The target is a DICT domain-containing protein from Haloplanus aerogenes.

Target sequence: MISRYIEQLAWQHESGRLRSSFQRLSRLDDERGTRDVYRTLGETDLNVHVYGVPDWLPPKTFPGVIHAGYHGEFRSSWFVVFHSEAADARTAALVAERVDTNEWEALWTFDDERVRAVNRYIERSL

Starting nanobody, numbered sequentially along the chain: QVQLQESGGGLVQAGGSLRLSCAASGTTSSIDFTGWYRQAPGKERELVAGINSGGTETYADSVKSRFTISRDNAKNTVYLQMNSLKPEDTAVYYCAAFVYDDDDEDYWGQGTQVTVSS

A model of the two together, with the target as the first chain:
């Protein structure tokens, strides 16, 4: 699973930026595996950013930056993006868009310039 | 499949109270979460209070102890009781209902204005 692999890359490196979307924020609390993964990521020096429609208010101890939004891209996009400036870091991005009910088109890359481009898109659009 | 109609907004003096109602129609048994959101001019829309199908309530820190969310299943209506209102509570208040299925659907009302005068 590419998304799990990217989260693992970030966790192993322990620094850099991880951006993850969840369509709805309550997935950070009601999916046990996800809750435990992001708690563990918060014990590192990573800059963790999470995105979704706000149907849940995270506790004040949540270790990441919450990006809440209401337009359709928050529900129809899925991304997991890890980037670090460190020379030994393996950067990666997964980006997926919903194209029909339960149908997603996905792209992933380990190319540093493409990962940077994905980060710039997220920053401008979300 | 779900339609929401808000009511109960209006003009009120600081310290006063209002009760907002969100009446749902359609396939209301599928609703997993109902929330009240507000948006003041020039501000982002924010979750104020919500209640899930199991009855768990959540509140923004800015409204804790002053606002109470409740649900009347017989009327398919969710209420927001707003006490001790402050001028900073002035906003358009929106009701939203979320259905957590394969597509995670959300439904929104048209909004109701709440204006708190000092």
């Amino acid at each position: 699973m590419i998304s799990r692999y990217i989260e693992q890359l970030a966790w192993q490196h322990e620094s850099g930026r991880l951006r993850s979307s969840f369509q709805r924020l309550s997935r950070l609390d009601d999916e046990r595996g996800t809750r435990d993964v992001y708690r563990t990521l918060g014990e590192t020096d990573l800059n963790v950013h999470v995105y979704g429609v706000p149907d849940w208010l995270p506790p004040k101890t949540f270790p990441g930056v919450i990006h809440a939004g209401y337009h359709g891209e928050f529900r129809s996009s899925w991304f997991v993006v890890f980037h670090s400036e460190a020379a030994d870091a393996r950067t990666a991005a997964l980006v997926a868009e919903r194209v029909d009910t339960n149908e997603w088109e996905a792209l992933w890359t380990f190319d540093d310039e493409r990962v940077r481009a994905v980060n710039r898109y997220i920053e401008r659009s979300l | 499949q779900v339609q929401l109609q808000e009511s109960g907004g209006g003009l009120v003096q600081a310290g006063g109270s209002l009760r907002l109602s969100c009446a749902a129609s359609g396939t209301t048994s599928s609703i997993d979460f109902t929330g009240w959101y507000r948006q003041a001019p020039g501000k982002e829309r924010e979750l104020v209070a919500g209640i899930n199908s199991g009855g768990t309530e959540t509140y923004a820190d800015s409204v804790k102890s002053r606002f109470t969310i409740s649900r009347d299943n017989a009327k398919n209506t969710v209420y927001l009781q707003m006490n001790s209102l402050k001028p900073e509570d002035t906003a358009v208040y929106y009701c939203a209902a979320f259905v957590y299925d394969d597509d995670d659907e959300d439904y929104w009302g048209q909004g109701t204005q709440v204006t708190v005068s000092s």

Every structure and outcome here is computed, and none rests on a binding measurement.

What does Y59L do in the binder's CDR2?

Prediction: The candidate scores level with the starting sequence, which remains the parent. Tyrosine and leucine alike only graze target L57, suggesting that the ring contributes little. Binder T58 now packs against L57, while binder D104 loses its salt bridges to target R24 and R27.

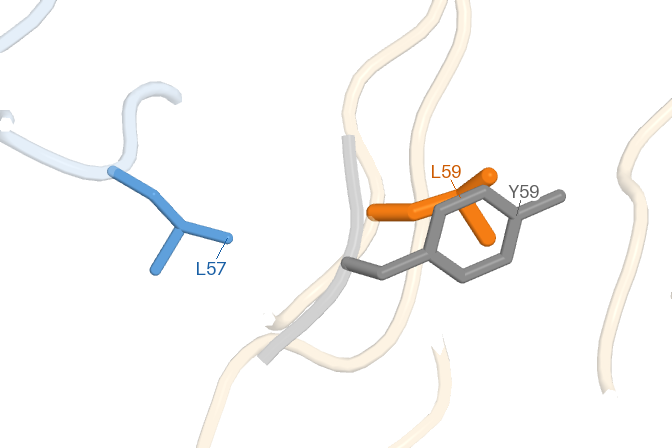
Y59L near target L57, with the old side chain in gray, the new one in orange and target residues in blue. In every panel, a dashed line is a polar contact in that particular model; a bond that most other predictions lack is treated as absent in the text.

How does F33L/Y100I, in CDR1 and CDR3, compare?

Prediction: It underperforms in silico, with no reliable placement on the target. In the parent sequence, binder F33 and Y100 flank target D55; Y100 also hydrogen-bonds to it and rests against target R24. Aliphatic replacements remove the flat rings and the hydroxyl, though either mutation could be responsible.

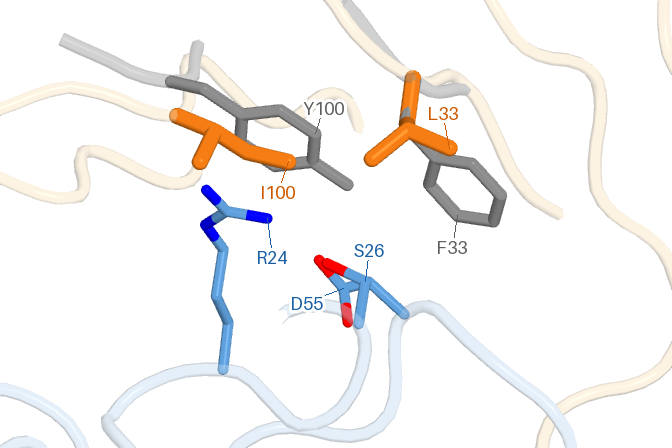
F33L/Y100I overlaid on the parent's pose, with target R24, S26 and D55.

What about F98Y/D103E, both in CDR3?

Prediction: The pair scores below the parent sequence, and its binding mode is uncertain. Binder F98 ordinarily packs against target V53 and D55, while binder D103 pairs with target R98 and hydrogen-bonds to target T101. An added hydroxyl or a longer acid may fit poorly there.

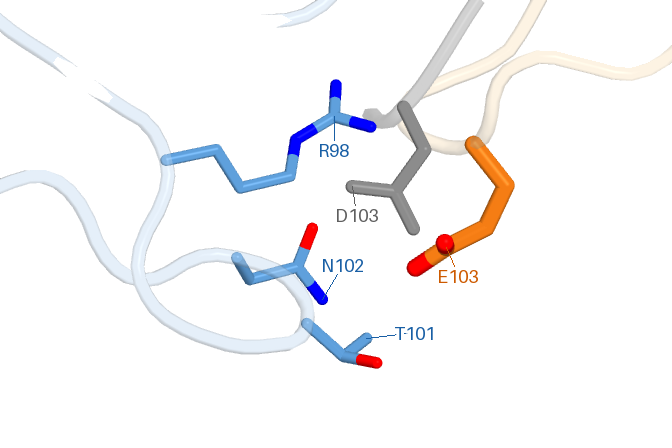
D103E with target R98, T101 and N102.

Does T28I/E105T, in CDR1 and CDR3, change anything?

Prediction: This candidate outperforms in silico and becomes the parent sequence. Neither new residue keeps a contact with the target, and binder E105 only brushed target R75, so any effect is probably indirect. The backbone hydrogen bond to target R98 passes from binder D103 to D102, and binder D104 gains a salt bridge to that arginine. Framework L47 also reaches target W56.

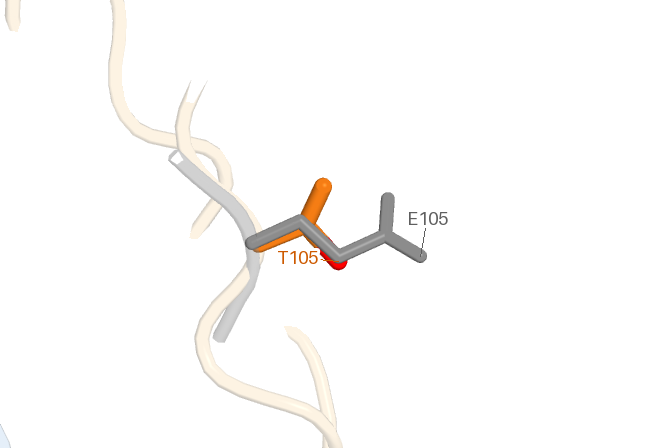
E105T, with no target residue close enough to show.

What happens with F98M alone in CDR3?

Prediction: The result is essentially a tie, and F98 stays. Methionine covers target V53 and D55 as phenylalanine does, so a flexible hydrophobic side chain seems able to replace this ring. Nearby, binder D103 takes over the salt bridge to target R98 from D104.

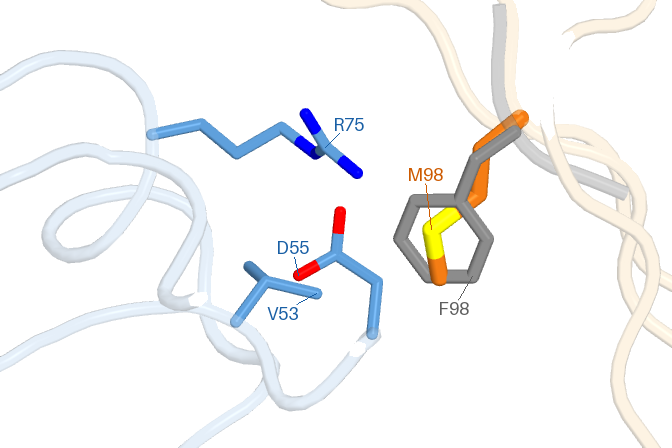
F98M with target V53, D55 and R75.

How does F33S/N52T/D102G fare, with a mutation in each CDR?

Prediction: It falls far below the parent sequence and has no dependable pose. Serine removes the ring lying against target D55. Glycine removes the binder side chain that meets target N102 and may loosen CDR3. Binder N52 has no lasting contact to lose, and the separate effects cannot be untangled.

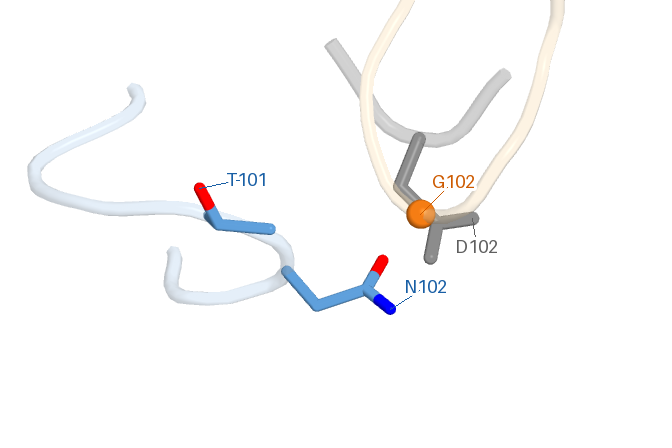
D102G with target T101 and N102.

And F98L/Y100M/D102G, all within CDR3?

Prediction: In silico it underperforms heavily, without settling convincingly on the target. The rings covering target V53, D55 and R24 disappear together, and methionine cannot reproduce tyrosine's hydrogen bond to D55. Binder position 98 has already tolerated losing its ring, so Y100M, the glycine or the combination may matter more.

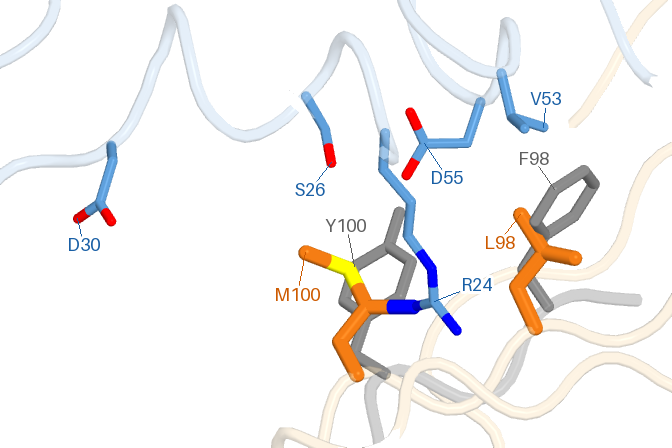
F98L/Y100M with target R24, V53 and D55.

What follows from D104N, which neutralizes a CDR3 acid?

Prediction: The candidate scores about the same, leaving the parent sequence unchanged. Salt bridges to target R24, R27 and R98 give way to packing against target Q23 and R75 and a hydrogen bond to the R75 backbone. Binder D102 and D103 also rearrange their contacts. The charge looks well suited to these arginines, yet a neutral polar residue apparently compensates.

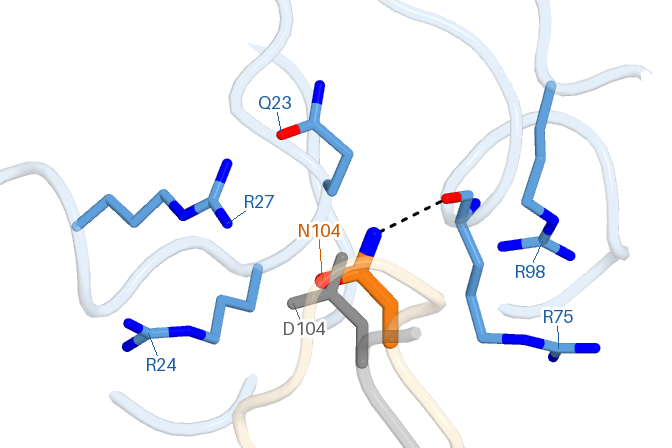
D104N with target Q23, R24, R27, R75 and R98.

Where does D32N/N52T/T56N, in CDR1 and CDR2, land?

Prediction: It scores far below the parent sequence, with its position on the target unresolved. None of these binder residues holds a persistent contact in the parent, so contacts do not explain the drop. Altered loop shape is one possibility.

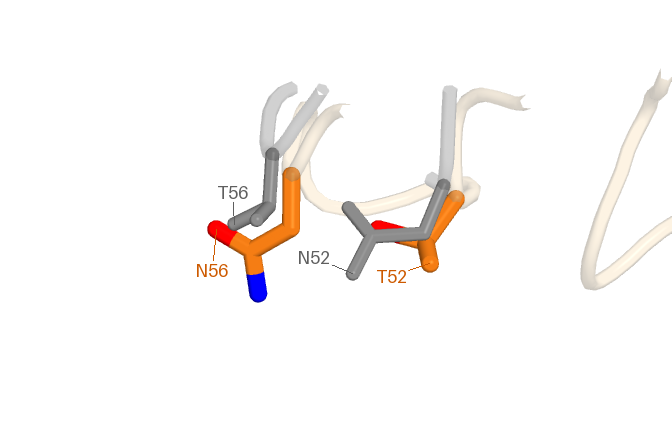
N52T/T56N, with no target residue close enough to show.

What does F33K/T58K/D104Y do across the three CDRs?

Prediction: It underperforms by a wide margin in silico and yields no trustworthy complex. Lysines replace the ring against target D55 and a threonine skimming target L57, while bulky tyrosine replaces the acid among target R24, R27 and R98. The shift toward positive charge may suit this arginine-rich surface poorly, although no mutation is isolated.

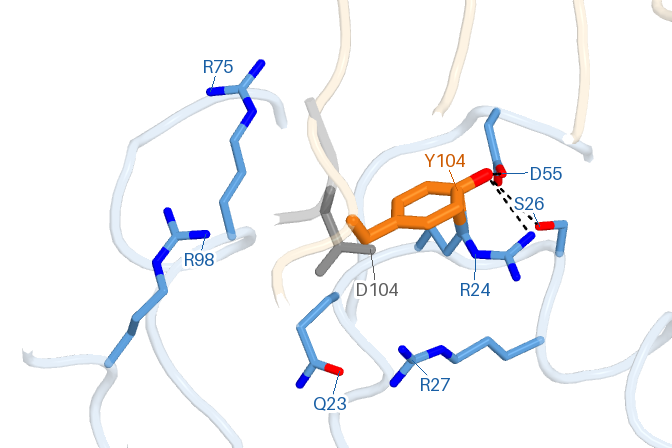
D104Y with target R24, R27, R75 and R98.

How does T58Q alone in CDR2 compare?

Prediction: It scores above the parent sequence and is carried forward. Threonine hardly reaches target L57, whereas glutamine packs against target W56 and hydrogen-bonds to the L57 backbone. Its longer side chain seems to span the gap and deliver an amide to this target loop.

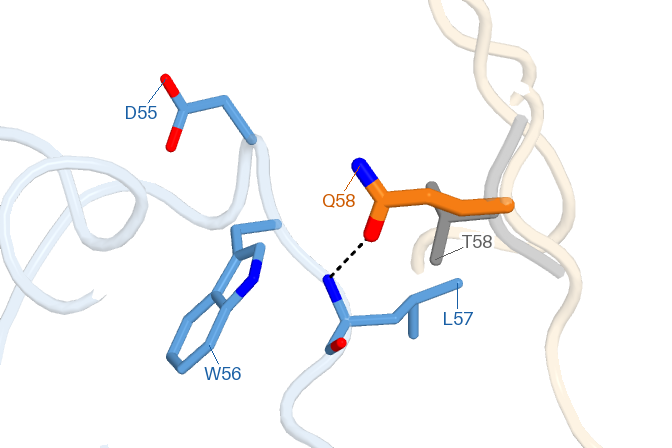
T58Q with target D55, W56 and L57.

What comes of Q58M/Y59P/D102K, in CDR2 and CDR3?

Prediction: The candidate drops far below the parent sequence, and no clear pose emerges. Methionine lacks the amide that bonds to target L57, proline constrains the neighboring binder backbone, and lysine brings positive charge near target R98. Any of these could contribute.

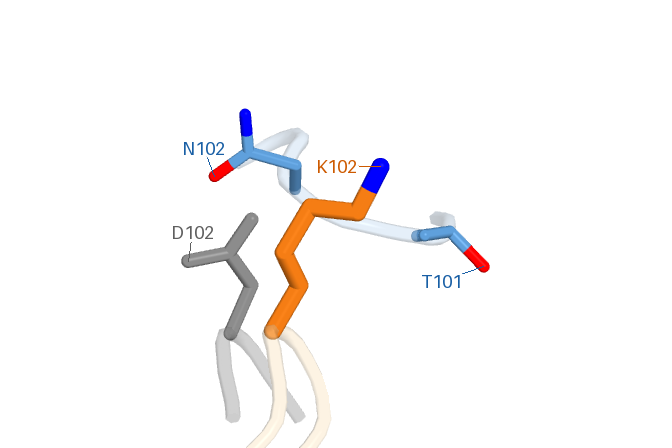
D102K with target T101 and N102.

What is the effect of F33Y/Q58Y/D103R, spread over all three CDRs?

Prediction: It underperforms severely in silico, with its docking left in doubt. A hydroxyl is added beside target D55, and a rigid ring replaces the glutamine fitted against target W56 and L57. Binder D103, which hydrogen-bonds to target R98 and T101, reverses its charge. Crowding and repulsion are both plausible.

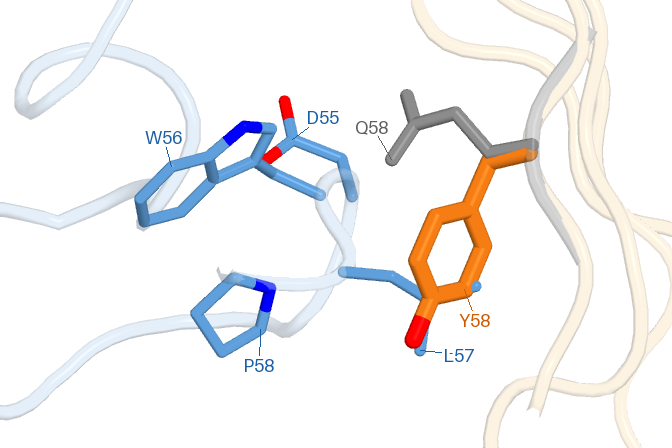
Q58Y overlaid on the parent's pose, with target D55, W56 and L57.

How does N52S/G54D/D102A, in CDR2 and CDR3, turn out?

Prediction: This combination outperforms in silico and becomes the parent sequence. Binder positions 52 and 54 make no sustained contact before or after. A102 gives up the contacts with target N102 but keeps the backbone hydrogen bond to target R98, and binder D104 gains packing against target Q23. The acid at 102 thus looks dispensable, which suggests that its loss alone does not explain the glycine and lysine candidates. The contacts do not reveal which mutation brings the gain.

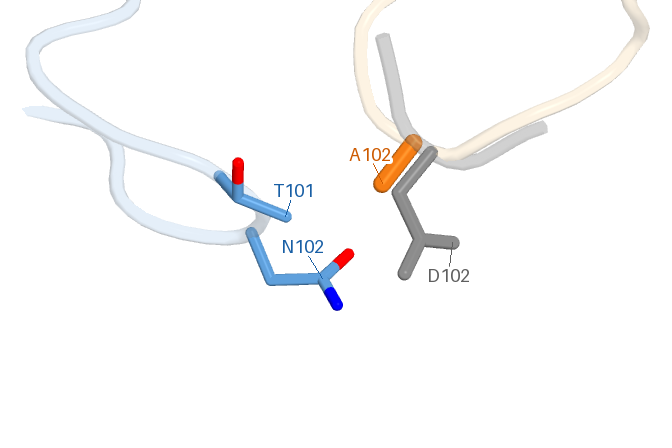
D102A with target T101 and N102.

What does Q58N do in CDR2?

Prediction: It scores below the parent sequence, so Q58 stays. Asparagine keeps the amide but is a methylene shorter. It loses the packing on target W56 and the backbone hydrogen bond, and merely grazes target L57, as threonine did. Reach therefore appears to matter here.

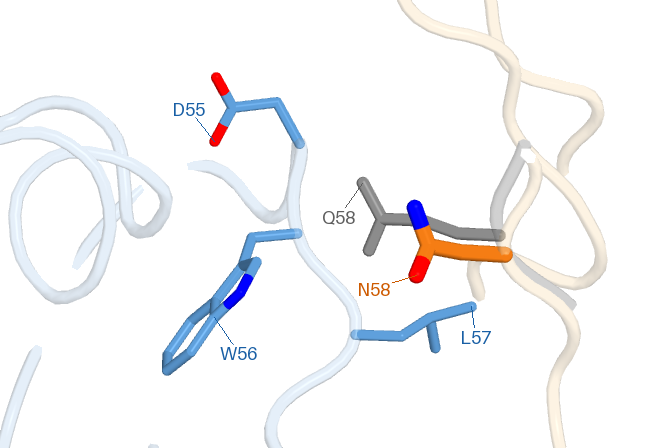
Q58N with target D55, W56 and L57.

The best design carries T28I/N52S/G54D/T58Q/D102A/E105T. It scores far above the starting nanobody and has a confidently predicted interface.

Final sequence: QVQLQESGGGLVQAGGSLRLSCAASGTISSIDFTGWYRQAPGKERELVAGISSDGTEQYADSVKSRFTISRDNAKNTVYLQMNSLKPEDTAVYYCAAFVYDADDTDYWGQGTQVTVSS

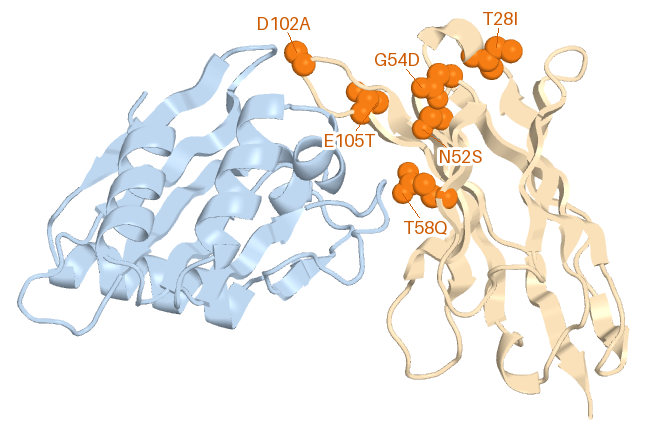
The final complex, with the target in pale blue, the binder in pale orange and side chains that differ from the start as orange spheres.

The predictions favor a binder that wraps the target loop from V53 to L57. The clearest preference is glutamine at binder position 58, long enough to meet target W56 and bond to the L57 backbone. Binder F33 and Y100 supply rings around target D55, with Y100 hydrogen-bonding to D55 and S26, though neither position is mutated alone. Binder position 98 accepts hydrophobic phenylalanine or methionine.

The nanobody framework, never varied, also carries the modelled interface. Its Y37 bonds to the target P54 backbone and joins R45 and W108 against target Y70, its L47 covers target D55 to L57, and its D61 pairs with target K60.

In CDR3, the predictions favor acidic or polar side chains: D103 against target T101, D104 among target R24, R27 and R98, and D106 against target R75. Asparagine serves about as well at 104, and alanine suffices at 102, where the backbone makes the bond. They disfavor shortening Q58 and, on the weaker evidence of combined mutations, removing the rings at 33 and 100, putting glycine at 102, or adding positive charge near the target's arginines.